Design review of a minibinder against bacterial arsenate reductase

The binder covered a surface of bacterial arsenate reductase where a short, leucine-bearing helix lay beside loops rich in proline, valine and threonine. This patch offered both nonpolar side chains and exposed backbone. All structures were modelled, and every effect on binding is a prediction drawn from them, with nothing measured.

Target sequence: MPKKKILFLCTGNSCRSQMAEGFARALTGGQWEVSSAGTAPAGVNPRAVKVMAEAGVDISGHTSKAIDLDLLNSVDVVVTLCGDAAESCPVTPTGVRRIHWPLPDPARAAGTEEEITAAFRVVRDEIKERVTALQRELAD

Starting binder, 68 residues: SLRRAMNRLEPKVKRILRKYPGDPEVKYMRQLKRAVKKYLKKGNYKEAAKYYKHLDHLYKKLKKRLGQ

The two are predicted to dock like this:
Amino acid sequence: MPKKKILFLCTGNSCRSQMAEGFARALTGGQWEVSSAGTAPAGVNPRAVKVMAEAGVDISGHTSKAIDLDLLNSVDVVVTLCGDAAESCPVTPTGVRRIHWPLPDPARAAGTEEEITAAFRVVRDEIKERVTALQRELAD
Amino acid sequence: SLRRAMNRLEPKVKRILRKYPGDPEVKYMRQLKRAVKKYLKKGNYKEAAKYYKHLDHLYKKLKKRLGQ
């Protein structure tokens, strides 16, 4: 059986799409071909690495990558994670199944260090739930 | 028309592409411009309009961010 090709997209490819990539690889054990990208790659956020490690998923080796429209046209499923009205979600081709998970960018959280970290954990946990549900849907 | 709108926008986009070739959002804008032109050439006006909308939006954002 050919692997499902899944691409996770957000603006920076720093937090949300990196967390989704990490969970998708961990939960499917390599059954999916998983990648992530952003419209304005900004490097993997160290807080994202920290909160993912708390959940038992190591993304410290991930890279922040720009969208490649040829790759995007070749995947089975694209998931967009942009949630702010001011965020420009990437355009996705009509021929590729699109799923939209509107989530706030935790890198924009303000407050104490504890409050910012809590915002990362909230987004992390929601992404875990959505990736889990998607894995079950695609497994039939 | 979409072709007229693109003819007006393209020179403005090209100026930013030349001036800021290393900016990640500018690199993405270049891909969007190519996609609009590709779909227009193929006569796929629905897809061309979809990509044009995103190109126009990104141009306005970059114009503001880059002081252009």

The binder met the target with its second and third helices. Each design made replacements in the parent sequence, meaning the best binder up to that point.

The first design made K50->Y in the third helix, where the lysine lay against target V91 and hydrogen-bonded to T94 and the backbone of T92. The replacement was predicted to render the binder less potent. No reliable pose emerged, but a rigid ring probably could not reproduce the flexible lysine's polar contacts.

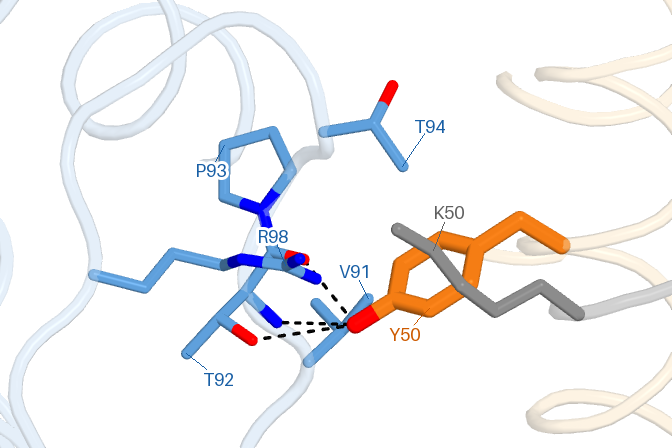
K50->Y near target V91, T92 and T94, with the old side chain gray, the new one orange and target residues blue. Throughout, dashed lines are the polar contacts of just the one model drawn; some don't hold up in repeat predictions, and the text doesn't count them.

The second design combined Y28->I in the second helix with H54->Q in the third. The tyrosine had touched target T39 and I67, and the histidine target V91. As I read the prediction, this was a large loss for binding. The binder could not be placed with confidence. Isoleucine may have lacked the tyrosine's reach, though the pairing left the cause open.

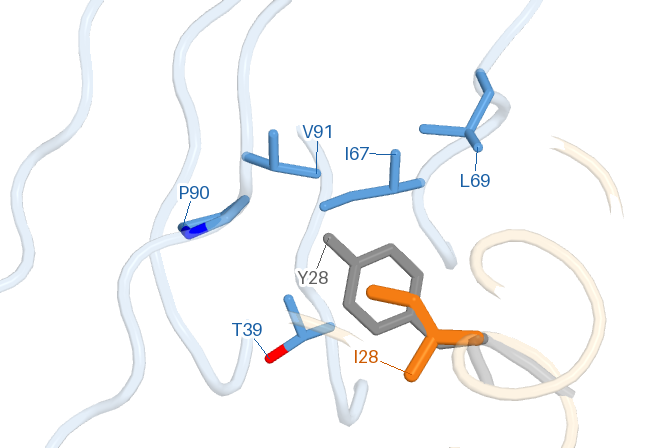
Y28->I laid onto the parent's pose, near target T39, I67 and L69.

Next came Y51->F, at a third-helix residue resting on target V91. As a result, considerable predicted affinity was gained. Phenylalanine kept that contact and added target P93, suggesting that this nonpolar spot suited a ring with no hydroxyl to bury. F51 entered the parent sequence.

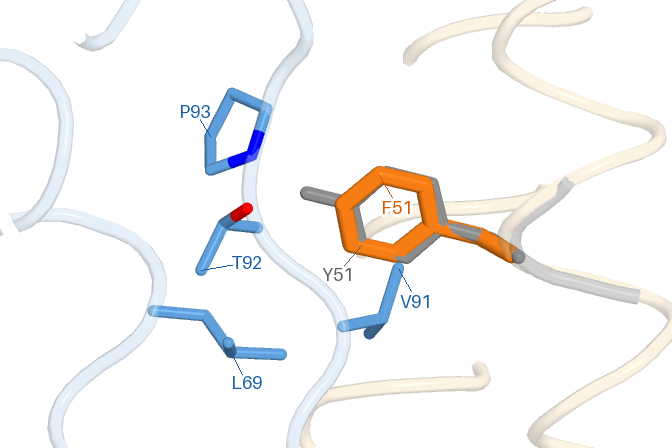
Y51->F among target L69, V91, T92 and P93.

The fourth design made E47->Q and H54->S in the third helix. The glutamate had hydrogen-bonded to target T94 and its backbone, while the histidine touched target V91. With both introduced, the models showed much looser binding. No dependable pose remained. A neutral amide may have accepted hydrogen bonds less well, or serine may have been too short for the valine.

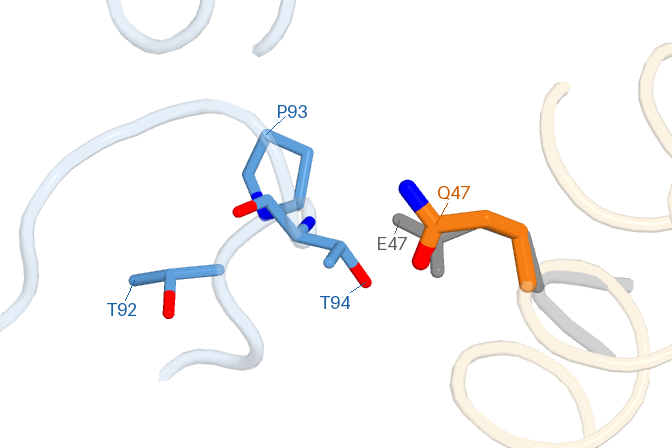
E47->Q beside target T92, P93 and T94.

The fifth paired Y28->F with K50->T. In this parent, Y28 touched target T39, I67 and L69, and K50 engaged target V91, T92 and T94. The pair rendered the binder far less potent in the prediction. Its placement was uncertain, and either the missing hydroxyl or threonine's short reach could have been responsible.

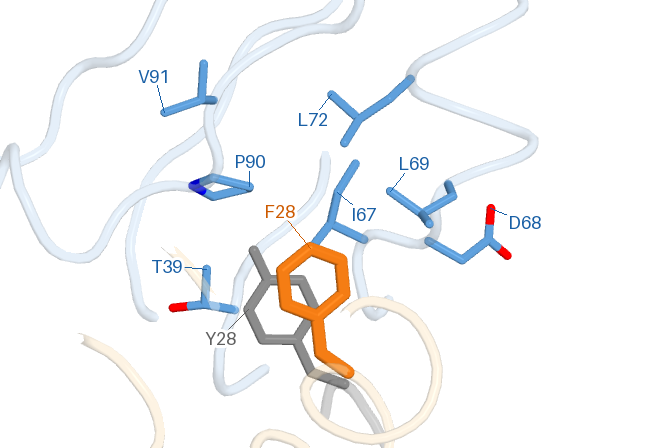
Y28->F with target T39, I67, L69 and L72.

In the second helix, L32->W replaced a leucine lying against target L69, and R34->N an arginine with no lasting contact. To my eye, the computed result was a large loss for binding. There was no trustworthy pose to inspect. Tryptophan may have crowded the interface, while asparagine generally supports a helix poorly.

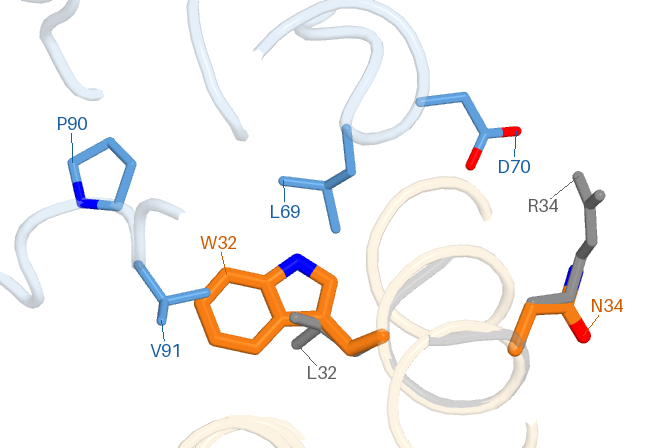
L32->W and R34->N laid onto the parent's pose, near target L69 and D70.

The seventh design made Y28->F alone, in the ring that met target T39, I67 and L69. As a result, much predicted affinity was lost. The binder found no convincing pose. Since only the hydroxyl had been removed, that group seemed important, perhaps as a partner for nearby target backbone.

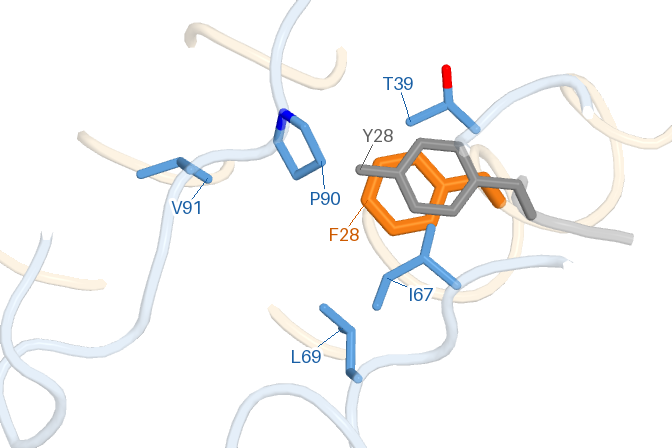
Y28->F near target T39, I67, P90 and V91.

The eighth brought L32->V, at the contact with target L69, and E47->I, at the hydrogen bonds to target T94. Once these were introduced, modelled binding was far looser. Both new residues only grazed their partners. Binder Y28 gained target P90, but binder K50 lost its hold on V91, T92 and T94. Isoleucine's side chain cannot hydrogen-bond and valine is shorter than leucine, so both plausibly contributed.

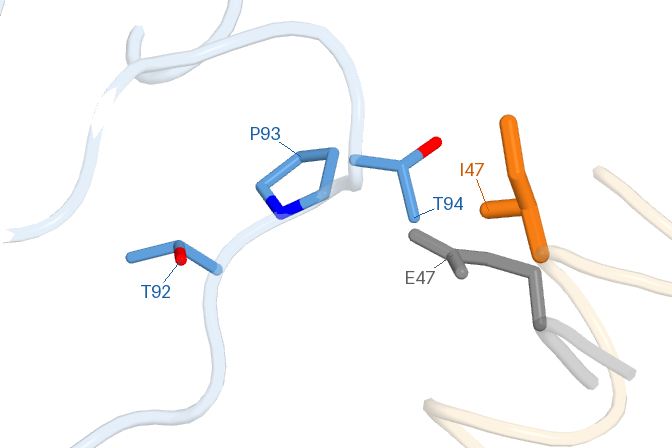
E47->I next to target T92, P93 and T94.

The ninth made E47->D, shortening the acid bonded to target T94, and H54->Q, replacing the ring against target V91. Together they were predicted to render the binder more potent. Aspartate kept the hydrogen bonds and nestled against target P93 and T94. Glutamine still touched target V91 and bonded to the backbone of C89 and V91. Binder F51 gained target L69 and T92, while binder K50 lost its bond to T94. A closer fit to the loop probably helped, though neither replacement was isolated. Both entered the parent sequence, making Y28->I the likelier problem in the second design.

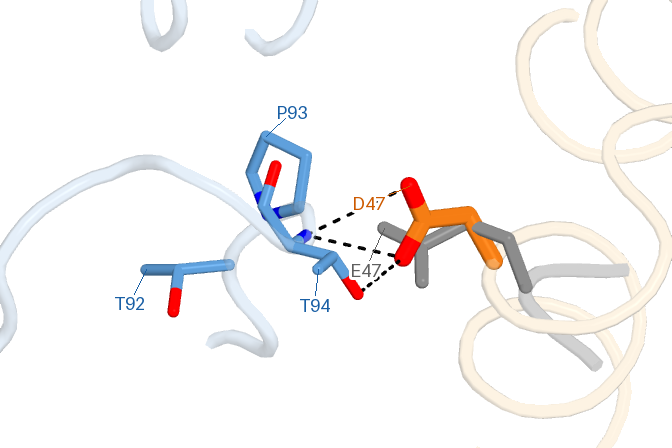
E47->D alongside target T92, P93 and T94.

The tenth joined Y28->F to K38->Q in the second helix. The tyrosine now touched target T39, I67, L69 and P90, and the lysine formed a salt bridge with target D70. The way I saw it, this was a predicted loss for binding. F28 retained only T39 and P90, and Q38 hydrogen-bonded to D70. Binder Y39 gained a bond to target N73, but binder Q31, L32 and F51 each lost an interaction with target L69. The hydroxyl may have helped seat this whole face.

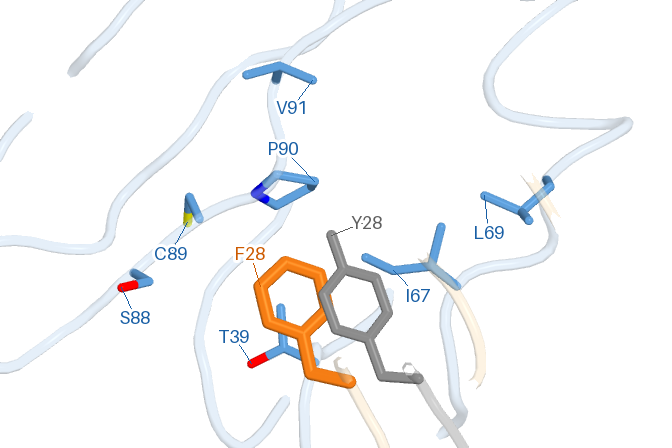
Y28->F amid target T39, I67, L69 and P90.

Also in the second helix, R34->H changed a residue without a steady partner, and Y39->L one that only brushed target N73 and P93. As a result, predicted affinity was neither appreciably gained nor lost. H34 grazed target D70 and L39 made no lasting contact, consistent with both positions being peripheral in this parent.

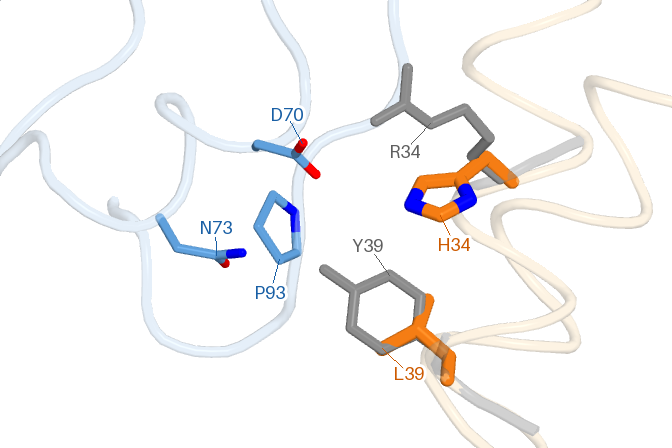
Y39->L and R34->H near target D70, N73 and P93.

The twelfth design made P24->H at the start of the second helix, where proline rested on target A40. With histidine introduced, the models showed steady binding. It reached target P41 as well as A40, but extra contact at this edge apparently added little, and the parent sequence stayed unchanged.

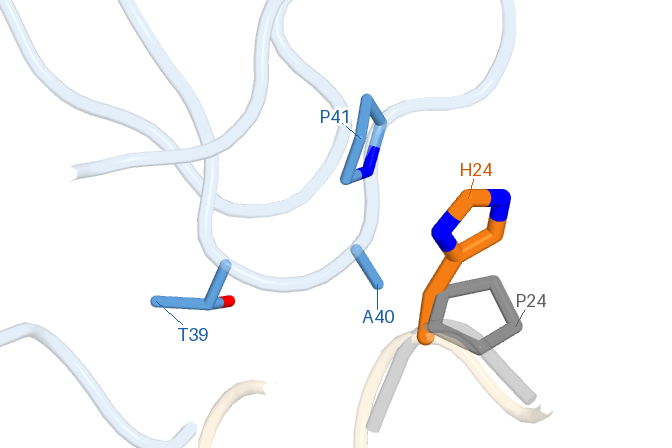
P24->H beside target T39, A40 and P41.

The thirteenth combined K50->H and Q54->I. Both old residues had touched target V91 and bonded to target backbone, the lysine at T92 and the glutamine at C89 and V91. These replacements were predicted to render the binder much less potent. No pose was reliable. Isoleucine lacked the amide and histidine the lysine's length, which probably left loop backbone without partners.

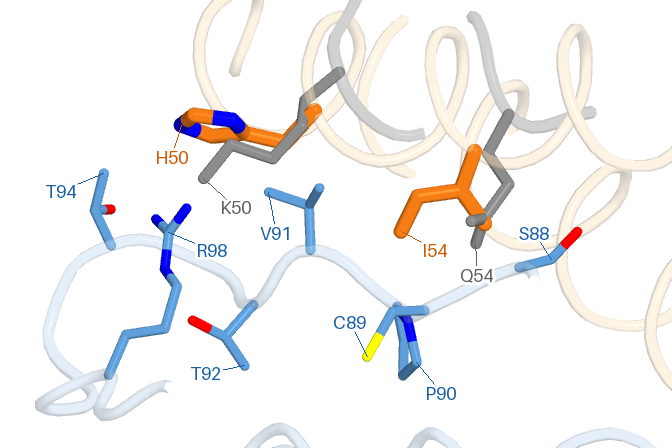
Q54->I and K50->H near target C89, V91 and T92.

The fourteenth made Y28->M, facing target T39, I67, L69 and P90, and F51->W, facing target L69, V91, T92 and P93. I took the prediction as a large loss for binding. The complex could not be modelled confidently. Methionine gave up both ring and hydroxyl, and tryptophan may have been too bulky, but their effects could not be separated.

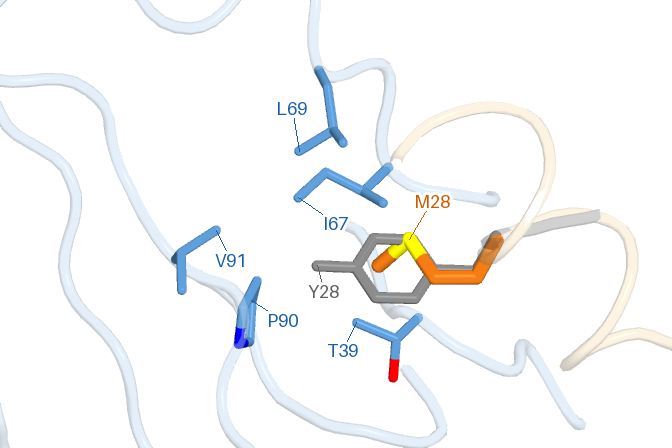
Y28->M laid onto the parent's pose, near target T39, I67, L69 and P90.

E25->Q then neutralized a second-helix glutamate that only skimmed target A40. As a result, computed affinity was essentially neither gained nor lost. Glutamine skimmed the same residue, and binder K46 settled against target T94. The charge seemed dispensable here, and the replacement was not kept.

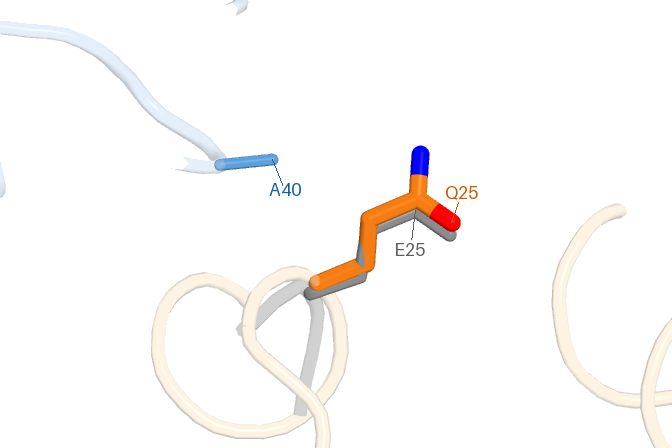
E25->Q next to target A40.

The sixteenth paired Y28->F, at the contact with target T39, I67, L69 and P90, with D47->K, at the acid that touched target P93 and bonded to T94. On introducing them, we saw far looser predicted binding. No credible pose was found. Besides the loss of the hydroxyl, lysine could not accept hydrogen bonds as aspartate had, a likely further cost.

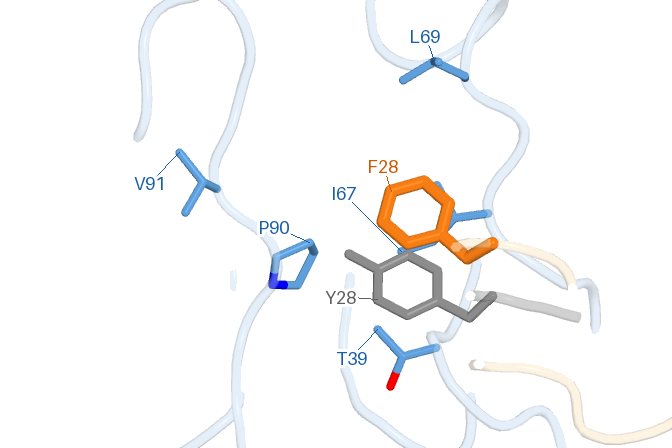
Y28->F with target T39, I67, L69 and V91.

The seventeenth made K38->H, at the salt bridge to target D70, and K46->S, at a third-helix lysine in faint contact with target T94. In the prediction, they rendered the binder neither more nor less potent. H38 brushed target L69 and N73, and S46 had no stable partner. Binder R34 formed a salt bridge with target D68, while binder P24 and Q31 reached target P41 and D68, respectively. Binder Y28 and Q31 lost packing against target L69, and Q31 its bond to I67. The changes may have cancelled out, and the parent sequence stood.

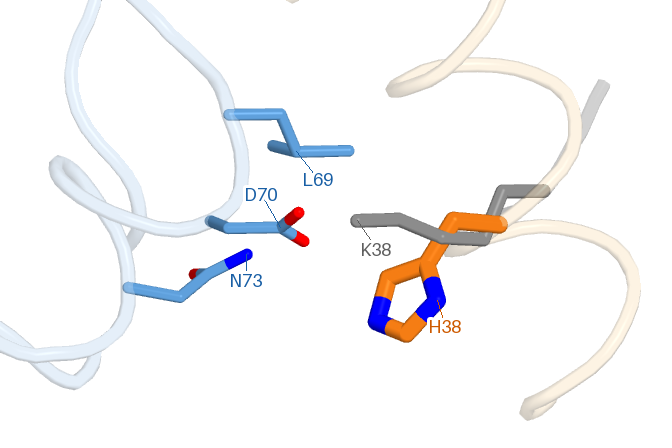
K38->H near target L69, D70 and N73.

The eighteenth combined P24->S, against target A40, with Y28->Q, against target T39, I67, L69 and P90. In my view, this was a large predicted loss for binding. The binder shifted, with S24 scarcely reaching A40 and Q28 keeping only T39. Binder Q31 moved from target L69 to T39, and binder A35 took over from L32 against L69. A polar group without the ring apparently could not stand in for tyrosine, although serine may have contributed.

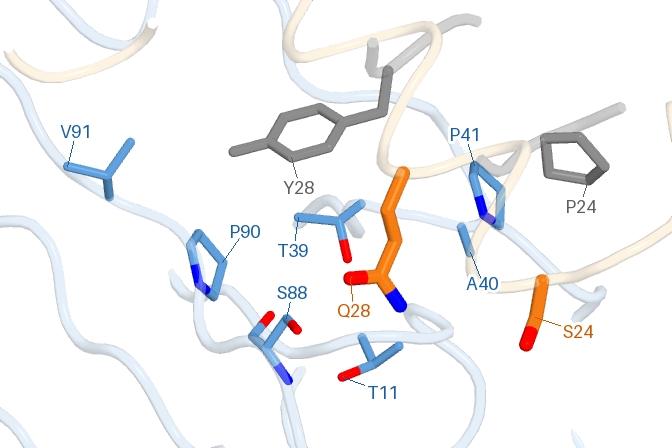
Y28->Q and P24->S near target T39, A40 and P90.

The nineteenth made Q31->W and K38->Q in the second helix. Q31 had touched target L69 and bonded to the backbone of I67 and L69, while K38 paired with target D70. As a result of these replacements, predicted affinity was gained. W31 kept a bond to the I67 backbone and lay across target I67, L69 and L72, and Q38 leaned on L69. Binder E25 and Y28 gained target S88, binder K27 took over from P24 at target A40, and Y28 left I67 and L69. The indole probably suited this site by covering nonpolar side chains while donating a hydrogen bond, though it was never tested alone. Both replacements were kept.

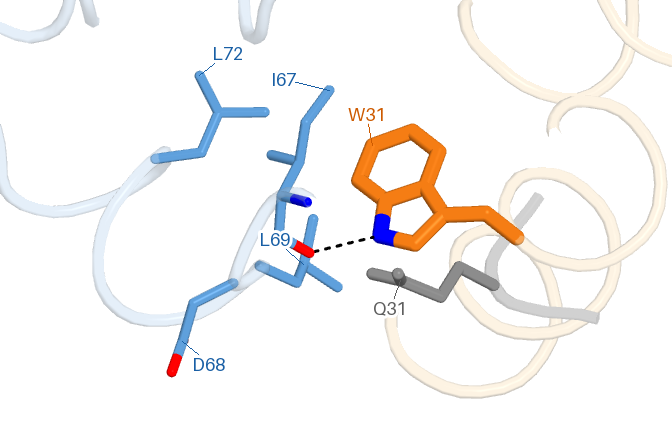
Q31->W among target I67, D68, L69 and L72.

That design was the best overall, carrying Q31->W, K38->Q, E47->D, Y51->F and H54->Q. Its interface was modelled with confidence, and it was predicted to bind far better than the start.

Final binder: SLRRAMNRLEPKVKRILRKYPGDPEVKYMRWLKRAVKQYLKKGNYKDAAKFYKQLDHLYKKLKKRLGQ

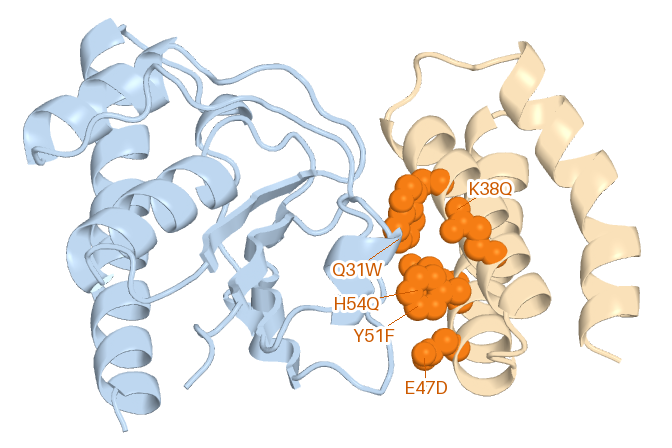
The final complex, with the target pale blue, the binder pale orange and side chains that differ from the start as orange spheres.

Along the target loop from C89 to T94, the predictions favored nonpolar packing flanked by partners for the backbone. Binder F51, against V91, T92 and P93, gave the only gain traced to a single replacement. Around it, the preferred binder residues were a short acid at 47 for target T94, a long donor at 50 for the T92 backbone, and glutamine at 54 against V91, although its backbone bonds were absent from the final model.

On the binder's second helix, the predictions favored tyrosine at 28, which finally touched target T39, S88 and P90 and hydrogen-bonded to the V91 backbone, a plausible role for its hydroxyl. They also favored tryptophan at 31 together with glutamine at 38, over the nonpolar patch around target L69. Binder positions 24, 25, 34, 38, 39 and 46 tolerated some change, and the salt bridge from 38 appeared optional. The main things to avoid were replacing Y28 or K50, putting a non-acidic residue at 47, and resizing L32. Every design that did so was predicted to bind more weakly, though only Y28->F and K50->Y were tested alone.